# Side-chain swaps in a nanobody against a Knr4/Smi1-like protein

The target is a Knr4/Smi1-like domain-containing protein from Micromonosporaceae.

Target sequence: MSAIYREQEPPAPSDRLDLLERRLGRPLPADYRRYLTESDGGWLADNTGAVKNIFGVGDVPDSASLWEVLDVYRHRVPAWLLPVADDEYGNLICLSLRDTDLGTVWFWDHEEEAGDGAPAEDNIAVRAGSWEQFLETLRPVDR

Starting nanobody, numbered sequentially along the chain: QVQLVESGGGLVQPGRSLRLSCAASGYTKVLNDMAWYRQAPGKQRELVASIFSGGGTFYADSVKGRFTISRDNGKNTVYLQMNSLKPEDTAVYYCNVISKNYWGQGTQVTVSS

Folding the sequences together gives this model.
Amino acid sequence: MSAIYREQEPPAPSDRLDLLERRLGRPLPADYRRYLTESDGGWLADNTGAVKNIFGVGDVPDSASLWEVLDVYRHRVPAWLLPVADDEYGNLICLSLRDTDLGTVWFWDHEEEAGDGAPAEDNIAVRAGSWEQFLETLRPVDR
Amino acid sequence: QVQLVESGGGLVQPGRSLRLSCAASGYTKVLNDMAWYRQAPGKQRELVASIFSGGGTFYADSVKGRFTISRDNGKNTVYLQMNSLKPEDTAVYYCNVISKNYWGQGTQVTVSS
């Protein structure tokens, strides 16, 4: 299942995916890794989830770079969540890296972030059971 | 715009050491996730070592225990300390900003009797 893009990136280089797994200290969820081997994210067309970018690990714009996002949110998002997309309102779509629910998709609510900026768990909620299921929820909308 | 300049290469005998430097200029935050690659004649470029913004590191099996990657944030510089050099380490060494297709010009390391 693929998102509908305004600007789609070419496939993620395998060495960049390997480096990301090394940085995280664990394998990526398999459906998410496979998705990036087909398209290294991109800027989405308007959709029912208001999802704006799927972040990429290769040579992509800074605003859509997973490496930049990891640095920006390093101390703001719980360490077990990997941000993989954003929406039009600055919220994050994240994947769980925990063994117990690996690959479960979580919504991180930017507007309910803790006042001191520290990571919290009262501004997150389960969004989908897997990356593939999450993508299935995104439908085109007309503008 | 980021410019990467590798230095510290040279001709050395097996068993000796070299320290490579990769200096970056331009935007200071670009050194968050960095890697060293190498390319021997007739071979594909291969990952040697990486250092991530949180301080974690990774090494290729062929260099683990002999090479150490490090960073000096005050100098905007990444280093590769190469100990116990072998002829098989002969290559042009490149540093790379992982998030971007920014590469230096490379520095030649030759390990020969």
């Amino acid at each position: 299942m693929s998102a509908i893009y305004r600007e789609q990136e070419p496939p993620a280089p395998s060495d960049r995916l390997d480096l990301l797994e090394r940085r995280l200290g664990r394998p990526l969820p398999a459906d998410y890794r496979r998705y990036l081997t087909e398209s290294d994210g991109g800027w989405l067309a308007d959709n029912t989830g208001a999802v704006k970018n799927i972040f990429g690990v290769g040579d992509v714009p800074d605003s859509a770079s997973l490496w930049e996002v990891l640095d920006v949110y390093r101390h703001r998002v719980p360490a077990w969540l990997l941000p993989v997309a954003d929406d039009e309102y600055g919220n994050l779509i994240c994947l769980s890296l925990r063994d117990t629910d690996l690959g479960t998709v979580w919504f991180w609510d930017h507007e309910e972030e803790a006042g001191d900026g520290a990571p919290a768990e009262d501004n997150i909620a389960v969004r989908a059971g897997s990356w593939e299921q999450f993508l299935e929820t995104l439908r085109p909308v007309d503008r | 715009q980021v410019q990467l300049v590798e230095s510290g290469g040279g001709l050395v005998q097996p068993g000796r050491s070299l320290r490579l430097s990769c200096a970056a200029s331009g935007y200071t935050k670009v050194l968050n996730d960095m890697a060293w690659y190498r390319q021997a004649p007739g071979k594909q470029r291969e990952l040697v070592a990486s250092i991530f913004s949180g301080g974690g590191t990774f090494y290729a099996d062929s260099v683990k225990g002999r090479f150490t990657i490090s960073r000096d944030n005050g100098k905007n510089t990444v280093y590769l300390q190469m100990n116990s050099l072998k002829p098989e380490d002969t290559a042009v060494y490149y540093c790379n900003v992982i998030s971007k297709n920014y590469w230096g010009q490379g520095t030649q390391v030759t390990v020969s009797s």

All structures and binding effects described here are computed predictions, and none is an experimental measurement.

Mutant 1. Changing the nanobody's phenylalanine 58 to tyrosine in CDR2, with serine 99 to histidine and lysine 100 to proline in CDR3, is predicted to be beneficial. Tyr58 still rests against target Arg22 and adds a hydrogen bond to it. Where Ser99 touched only target Trp67, the larger His99 also reaches Val60, Ser65 and Glu68 and hydrogen-bonds to Asp62 and Ser65. Pro100 gives up a salt bridge to target Asp62, while binder Asn101 gains a hydrogen bond to target Asp59. The new contacts plausibly outweigh the lost one, and all three swaps enter the working design.

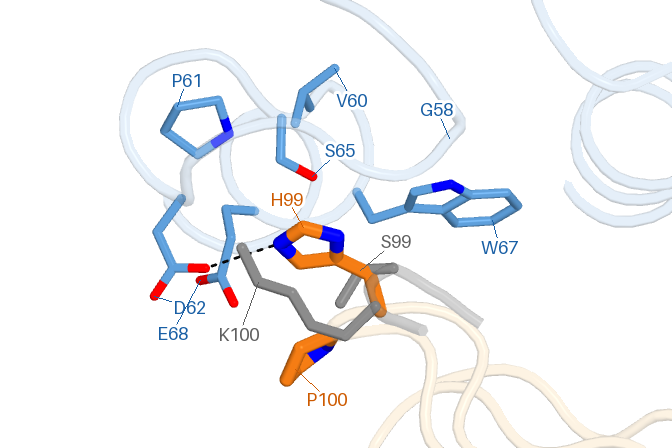
Serine 99 to histidine and lysine 100 to proline near target Val60, Asp62, Ser65, Trp67 and Glu68, with old side chains gray, new ones orange and target residues blue. Here and below, any dashes link polar atoms that lie close in one sampled model; the text follows the consensus of the predictions, so the two can differ.

Mutant 2. Phenylalanine 52 to histidine and tyrosine 58 to valine in CDR2, plus valine 97 to isoleucine in CDR3, give a predicted loss. Binder Phe52 spans target Leu19, Arg22 and Arg23, whereas the smaller, more polar histidine keeps only Arg23. Val58 touches target Arg22 but cannot hydrogen-bond to it, and residue 97 only grazes target Arg16 either way. Binder Tyr37 and His99 also lose hydrogen bonds, to target Asp15 and Ser65 respectively. Thinner coverage of this helix is a likely cost.

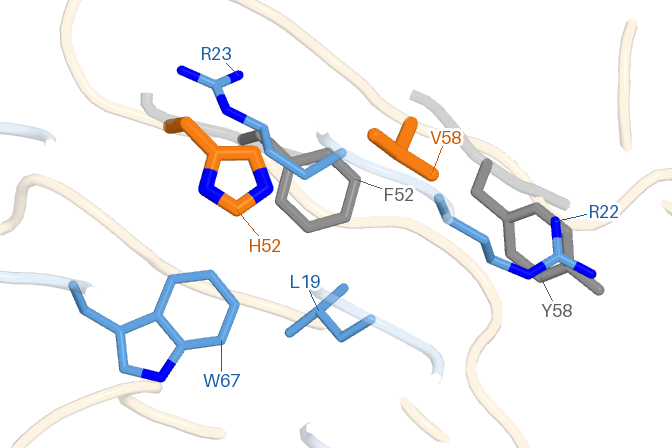
Phenylalanine 52 to histidine and tyrosine 58 to valine beside target Leu19, Arg22 and Arg23.

Mutant 3. The calculation strongly disfavors phenylalanine 52 to valine, serine 53 to asparagine and histidine 99 to lysine together. It finds no reliable binding arrangement, so the new contacts are unknown. In the working design, CDR2's Ser53 hydrogen-bonds to target Arg23 and Asp71, and a longer side chain may not fit that spacing. Lysine would suit the acidic surroundings of binder position 99 in charge, but lacks a ring to lay against target Trp67.

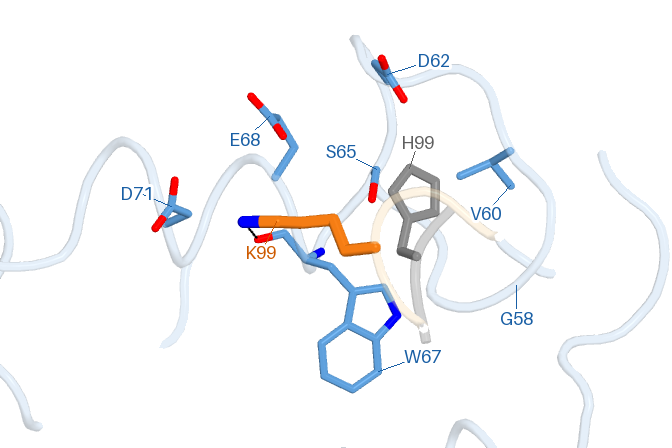
Histidine 99 to lysine among target Asp62, Ser65, Trp67 and Glu68.

Mutant 4. Aspartate 33 to glutamate in CDR1, with serine 50 to asparagine and phenylalanine 52 to leucine in CDR2, brings a large predicted loss. No dependable complex emerges. Binder Asp33 forms a salt bridge with target Arg23 and touches Trp67, but also lies near the like-charged Asp71, so extending its acid could upset that balance. Binder Ser50 only brushes target Leu19, and the simultaneous removal of the Phe52 ring obscures the effect of both other swaps.

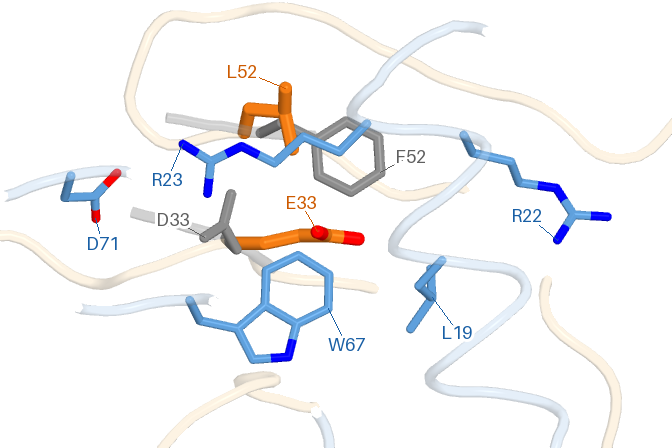
Phenylalanine 52 to leucine and aspartate 33 to glutamate, overlaid on the working design's pose near target Leu19, Arg23, Trp67 and Asp71.

Mutant 5. Phenylalanine 52 to leucine, now with isoleucine 98 to phenylalanine and asparagine 101 to glutamine in CDR3, is predicted to be strongly deleterious. The model cannot place this nanobody with confidence. Binder Ile98 sits against target Arg16, Leu19 and Trp67, with its backbone hydrogen-bonded to Arg16, and a rigid ring may crowd that space. Glutamine keeps the amide of binder Asn101 but lengthens its reach, possibly misaligning it with target Asp59.

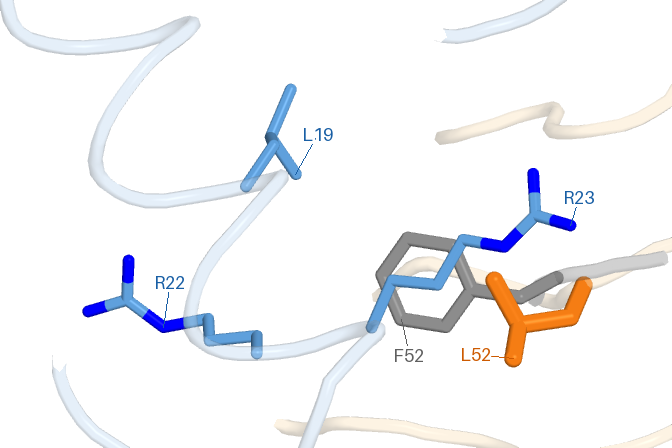
Phenylalanine 52 to leucine, overlaid on the working design's pose beside target Leu19, Arg22 and Arg23.

Mutant 6. A predicted loss follows from tyrosine 58 to asparagine and asparagine 101 to serine. Binder Asn58 keeps both the packing and the hydrogen bond with target Arg22. The shorter Ser101, however, loses the bond to target Asp59 and only skims Arg16. Binder Asp33 also slips off target Trp67, and Phe52 off Leu19. Preserving the Arg22 bond is apparently not enough when other contacts loosen.

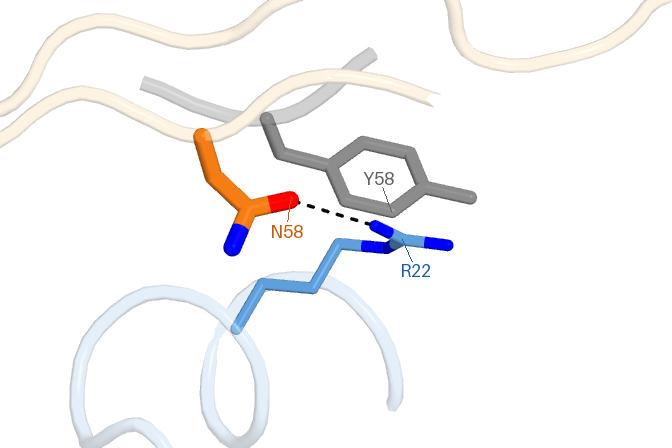
Tyrosine 58 to asparagine next to target Arg22.

Mutant 7. Asparagine 32 to isoleucine in CDR1, tyrosine 58 to phenylalanine and isoleucine 98 to leucine are jointly disfavored by the calculation. Binder Leu98 reproduces the contacts of isoleucine, but the other swaps each remove a hydrogen bond, from binder position 32 to target Asp71 and from position 58 to target Arg22. Binder Lys29 gains a salt bridge to target Asp71, while Asp33 leaves Trp67. The missing tyrosine hydroxyl may contribute, although it is not tested alone.

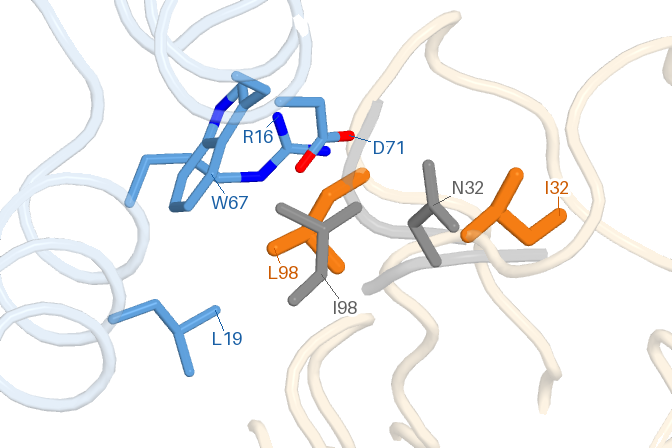
Isoleucine 98 to leucine and asparagine 32 to isoleucine with target Arg16, Leu19, Trp67 and Asp71.

Mutant 8. For asparagine 32 to serine, asparagine 96 to arginine and isoleucine 98 to phenylalanine, the predicted loss is large. The complex has no well-defined arrangement. Binder Asn96, at the base of CDR3, hydrogen-bonds to target Arg16, so an arginine there would put two positive charges close together. Added bulk at neighboring position 98 could compound the problem.

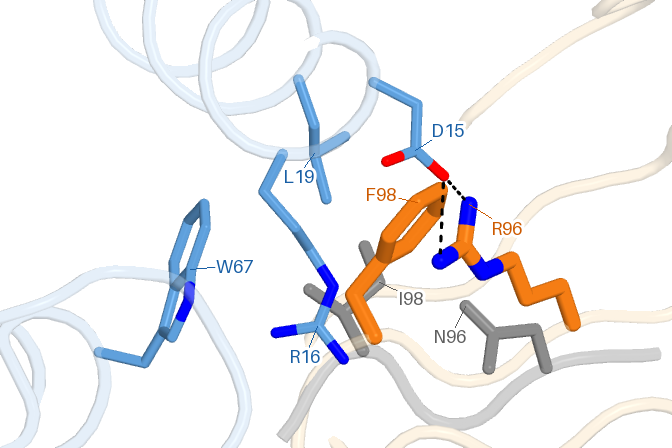
Isoleucine 98 to phenylalanine and asparagine 96 to arginine near target Asp15, Arg16, Leu19 and Trp67.

Mutant 9. Combining phenylalanine 52 to lysine, glycine 54 to isoleucine and asparagine 101 to tryptophan is heavily disfavored. No trustworthy pose is found. Binder Lys52 would bring positive charge toward target Arg22 and Arg23. Gly54, which just reaches target Arg74, may give CDR2 a flexibility that isoleucine lacks, and Trp101 puts a large ring where a small amide bonded to target Asp59.

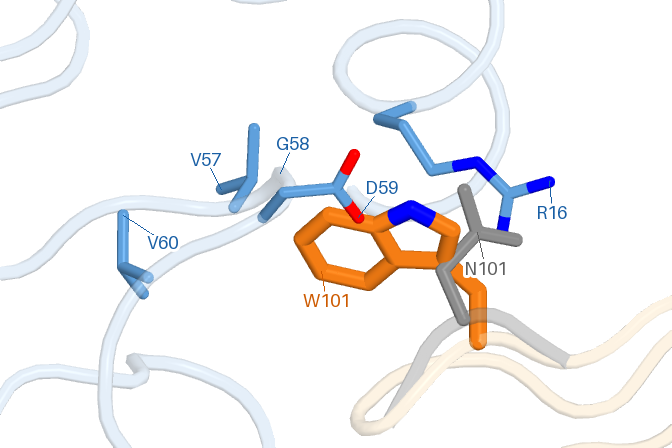
Asparagine 101 to tryptophan, overlaid on the working design's pose near target Arg16, Gly58, Asp59 and Val60.

Mutant 10. Aspartate 33 to glutamate, phenylalanine 52 to tryptophan and histidine 99 to serine are predicted to be highly deleterious. The binding mode is left unresolved. Returning to Ser99 presumably sacrifices histidine's reach to target Asp62, Ser65 and Glu68. Binder residues 33 and 52 both meet target Arg23, and enlarging them together may crowd it, even though tryptophan remains aromatic.

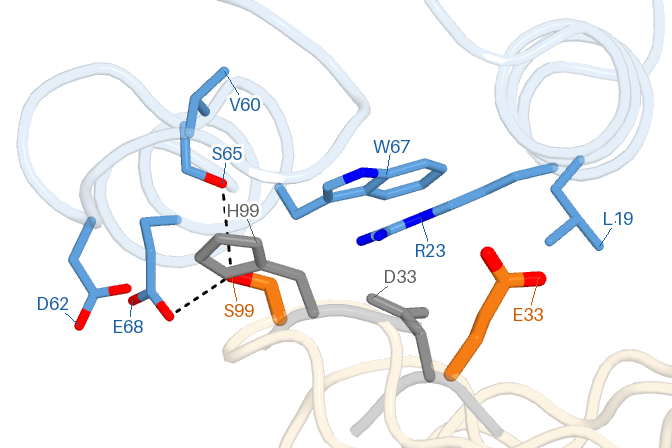
Histidine 99 to serine and aspartate 33 to glutamate with target Arg23, Asp62, Ser65, Trp67 and Glu68.

Mutant 11. Lysine 29 to arginine in CDR1 with isoleucine 98 to valine is predicted to be neutral. Binder Arg29 keeps lysine's salt bridge to target Glu68 and adds one to Asp62. Val98 retains target Leu19, Trp67 and the backbone bond to Arg16, but no longer packs against that arginine. Binder Asp33 shifts its packing from target Trp67 to Arg23, and Tyr37 loses its bond to target Asp15. Gains and losses seem to cancel, and the working design stays as it is.

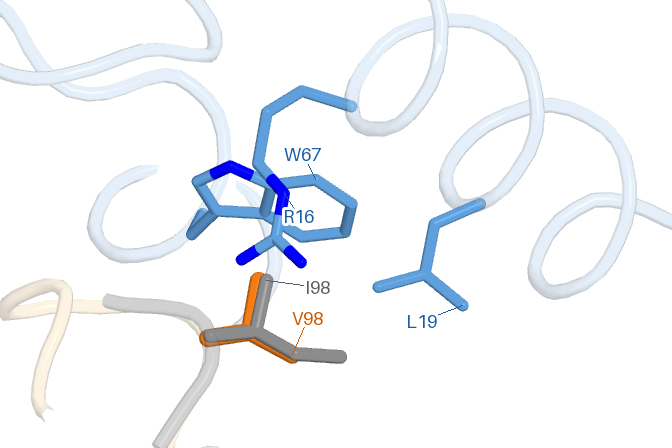
Isoleucine 98 to valine among target Arg16, Leu19 and Trp67.

Mutant 12. The pair asparagine 32 to isoleucine and phenylalanine 52 to isoleucine produces a large predicted loss. The model settles on no credible complex. Binder Ile32 still allowed a defined pose in mutant 7, which casts suspicion on position 52. A branched side chain there may not replace a flat ring lying against target Arg22 and Arg23.

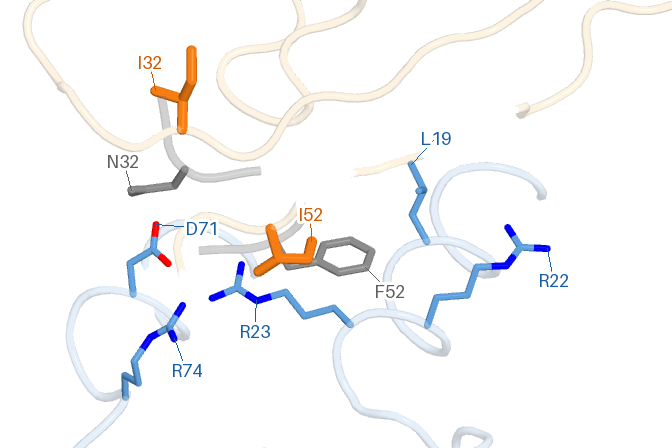
Phenylalanine 52 to isoleucine and asparagine 32 to isoleucine near target Leu19, Arg22, Arg23 and Asp71.

Mutant 13. Asparagine 32 to tyrosine with valine 97 to leucine is favored by the calculation. Binder Tyr32 loses the hydrogen bond to target Asp71 and makes no lasting contact in its place. Leu97, like valine, only grazes target Arg16, and binder Phe52 comes off target Leu19. These contacts do not explain the predicted gain, though an effect on the nanobody's own loops is possible. Both swaps join the working design.

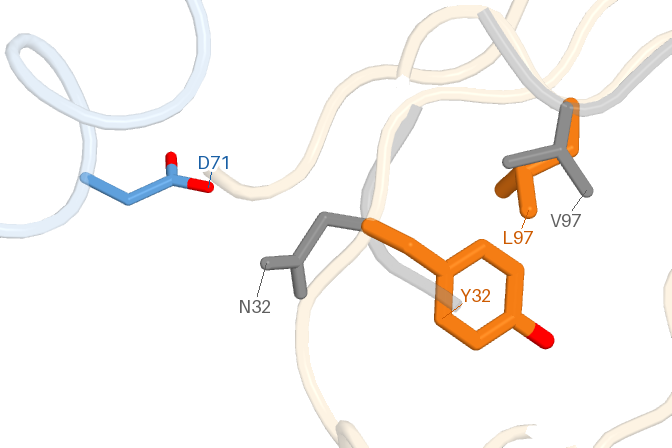
Asparagine 32 to tyrosine and valine 97 to leucine, shown with target Asp71.

Mutant 14. Leucine 31 to tyrosine in CDR1, with glycine 54 to serine and tyrosine 58 to leucine in CDR2, is predicted to be strongly deleterious. Binder Tyr31 loses leucine's faint contact with target Asp71 and Arg74, while Ser54 stays at the fringe of Arg74. Leu58 touches target Arg22 without a hydrogen bond. Binder Asp33 moves away from target Trp67 and Asp71, and Tyr37 loses a bond to target Arg16. Such scattered changes suggest a shift in how the nanobody sits.

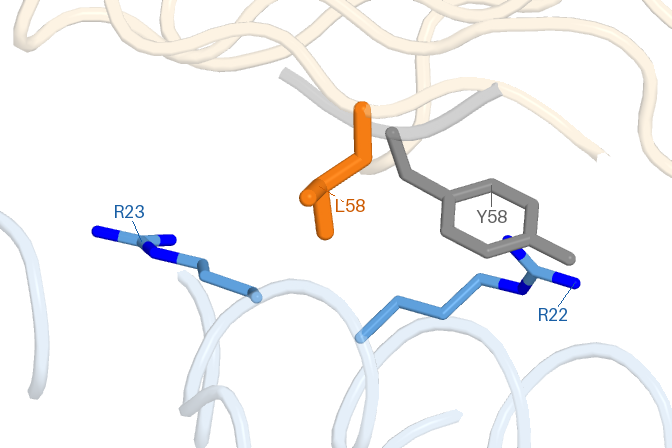
Tyrosine 58 to leucine beside target Arg22 and Arg23.

Mutant 15. A large predicted loss accompanies serine 50 to leucine, histidine 99 to leucine and asparagine 101 to leucine. No convincing pose remains. Leucine side chains cannot make the hydrogen bonds from binder His99 to target Asp62 and Ser65, or from binder Asn101 to target Asp59. This acidic loop probably needs polar partners, and Leu50 may add unwelcome bulk near target Leu19.

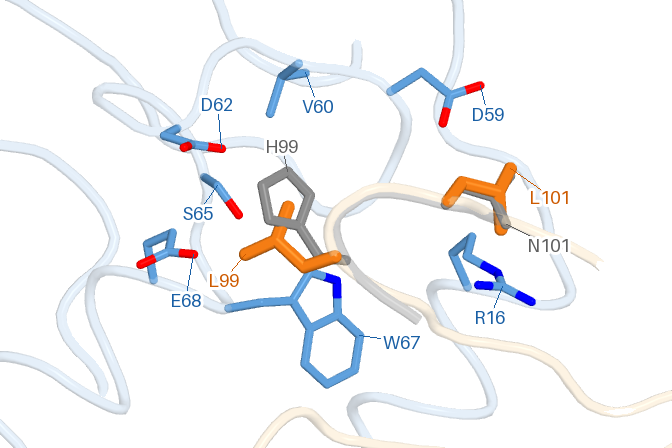
Histidine 99 to leucine and asparagine 101 to leucine, overlaid on the working design's pose near target Asp59, Asp62, Ser65 and Trp67.

Mutant 16. The calculation sharply disfavors three adjacent CDR3 swaps: asparagine 96 to aspartate, leucine 97 to valine and isoleucine 98 to leucine. The nanobody's placement becomes uncertain. Binder Val97 and Leu98 both allowed a defined pose in mutant 7, making Asp96 the likelier cause. Although its charge complements target Arg16, it could be repelled by neighboring Asp15.

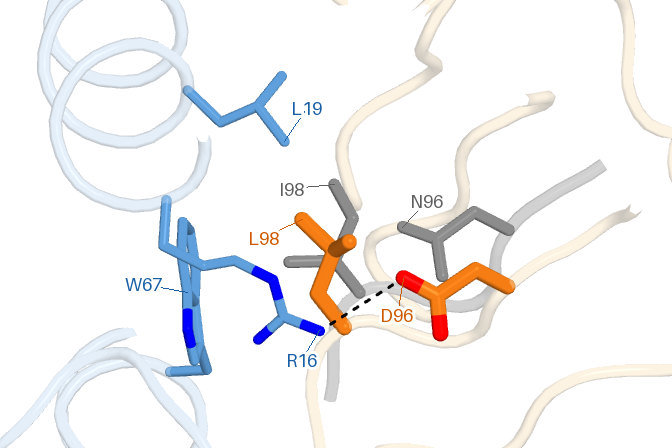
Isoleucine 98 to leucine and asparagine 96 to aspartate with target Arg16, Leu19 and Trp67.

Mutant 17. Asparagine 96 to glutamine with isoleucine 98 to glutamate gives a large predicted loss. No reliable complex is obtained. Binder Glu98 would press a charge against the nonpolar surfaces of target Leu19 and Trp67, and Gln96 may be too long to preserve the bond to target Arg16.

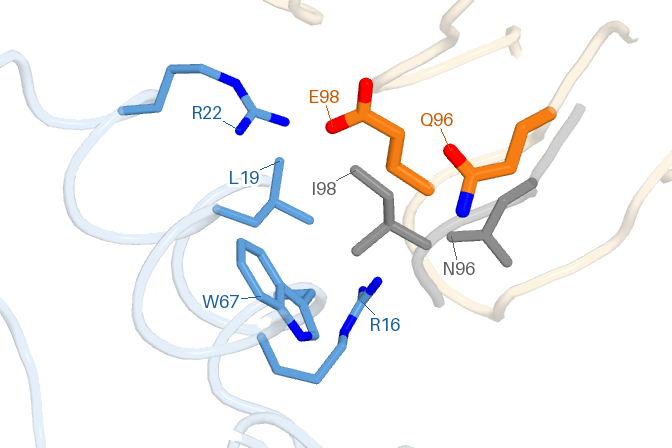
Isoleucine 98 to glutamate and asparagine 96 to glutamine near target Arg16, Leu19 and Trp67.

The best design overall is mutant 13, which carries Tyr32, Tyr58, Leu97, His99 and Pro100. Its predicted gain over the starting nanobody is large, and its modelled interface is moderately confident.

Final sequence: QVQLVESGGGLVQPGRSLRLSCAASGYTKVLYDMAWYRQAPGKQRELVASIFSGGGTYYADSVKGRFTISRDNGKNTVYLQMNSLKPEDTAVYYCNLIHPNYWGQGTQVTVSS

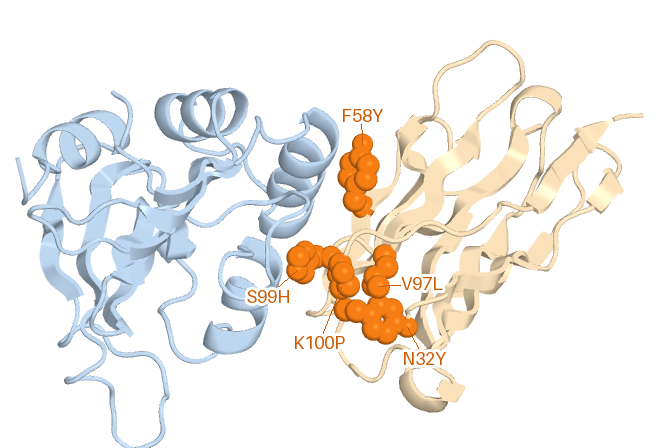
The final complex, with the target pale blue, the nanobody pale orange and side chains that differ from the start as orange spheres.

Because every mutant combines swaps, the preferences at single positions are inferences. Against the target helix bearing Arg22 and Arg23, the predictions favor binder Phe52 for its flat ring and Tyr58 for packing with a hydrogen bond. Short polar residues complete this patch, with binder Asp33 pairing with target Arg23 and Ser53 bridging Arg23 and Asp71. Framework Tyr37 bonds to target Asp15 and Arg16, and Leu47 covers target Leu19.

In CDR3, the calculations favor a small neutral amide at 96 for target Arg16, and a medium aliphatic residue such as isoleucine or valine at 98 for target Leu19 and Trp67. They prefer His99 and Asn101 for hydrogen bonding to the acidic loop containing target Asp59 and Asp62. A positive residue at binder position 29 suits target Glu68, while Tyr32 and Leu97 are favored as a pair without a clear contact explanation.

The predictions argue against replacing Phe52, Asn96 or His99, putting a ring or charge at 98, enlarging Asp33, Ser50 or Gly54, and offering nonpolar side chains to the target's acidic loop.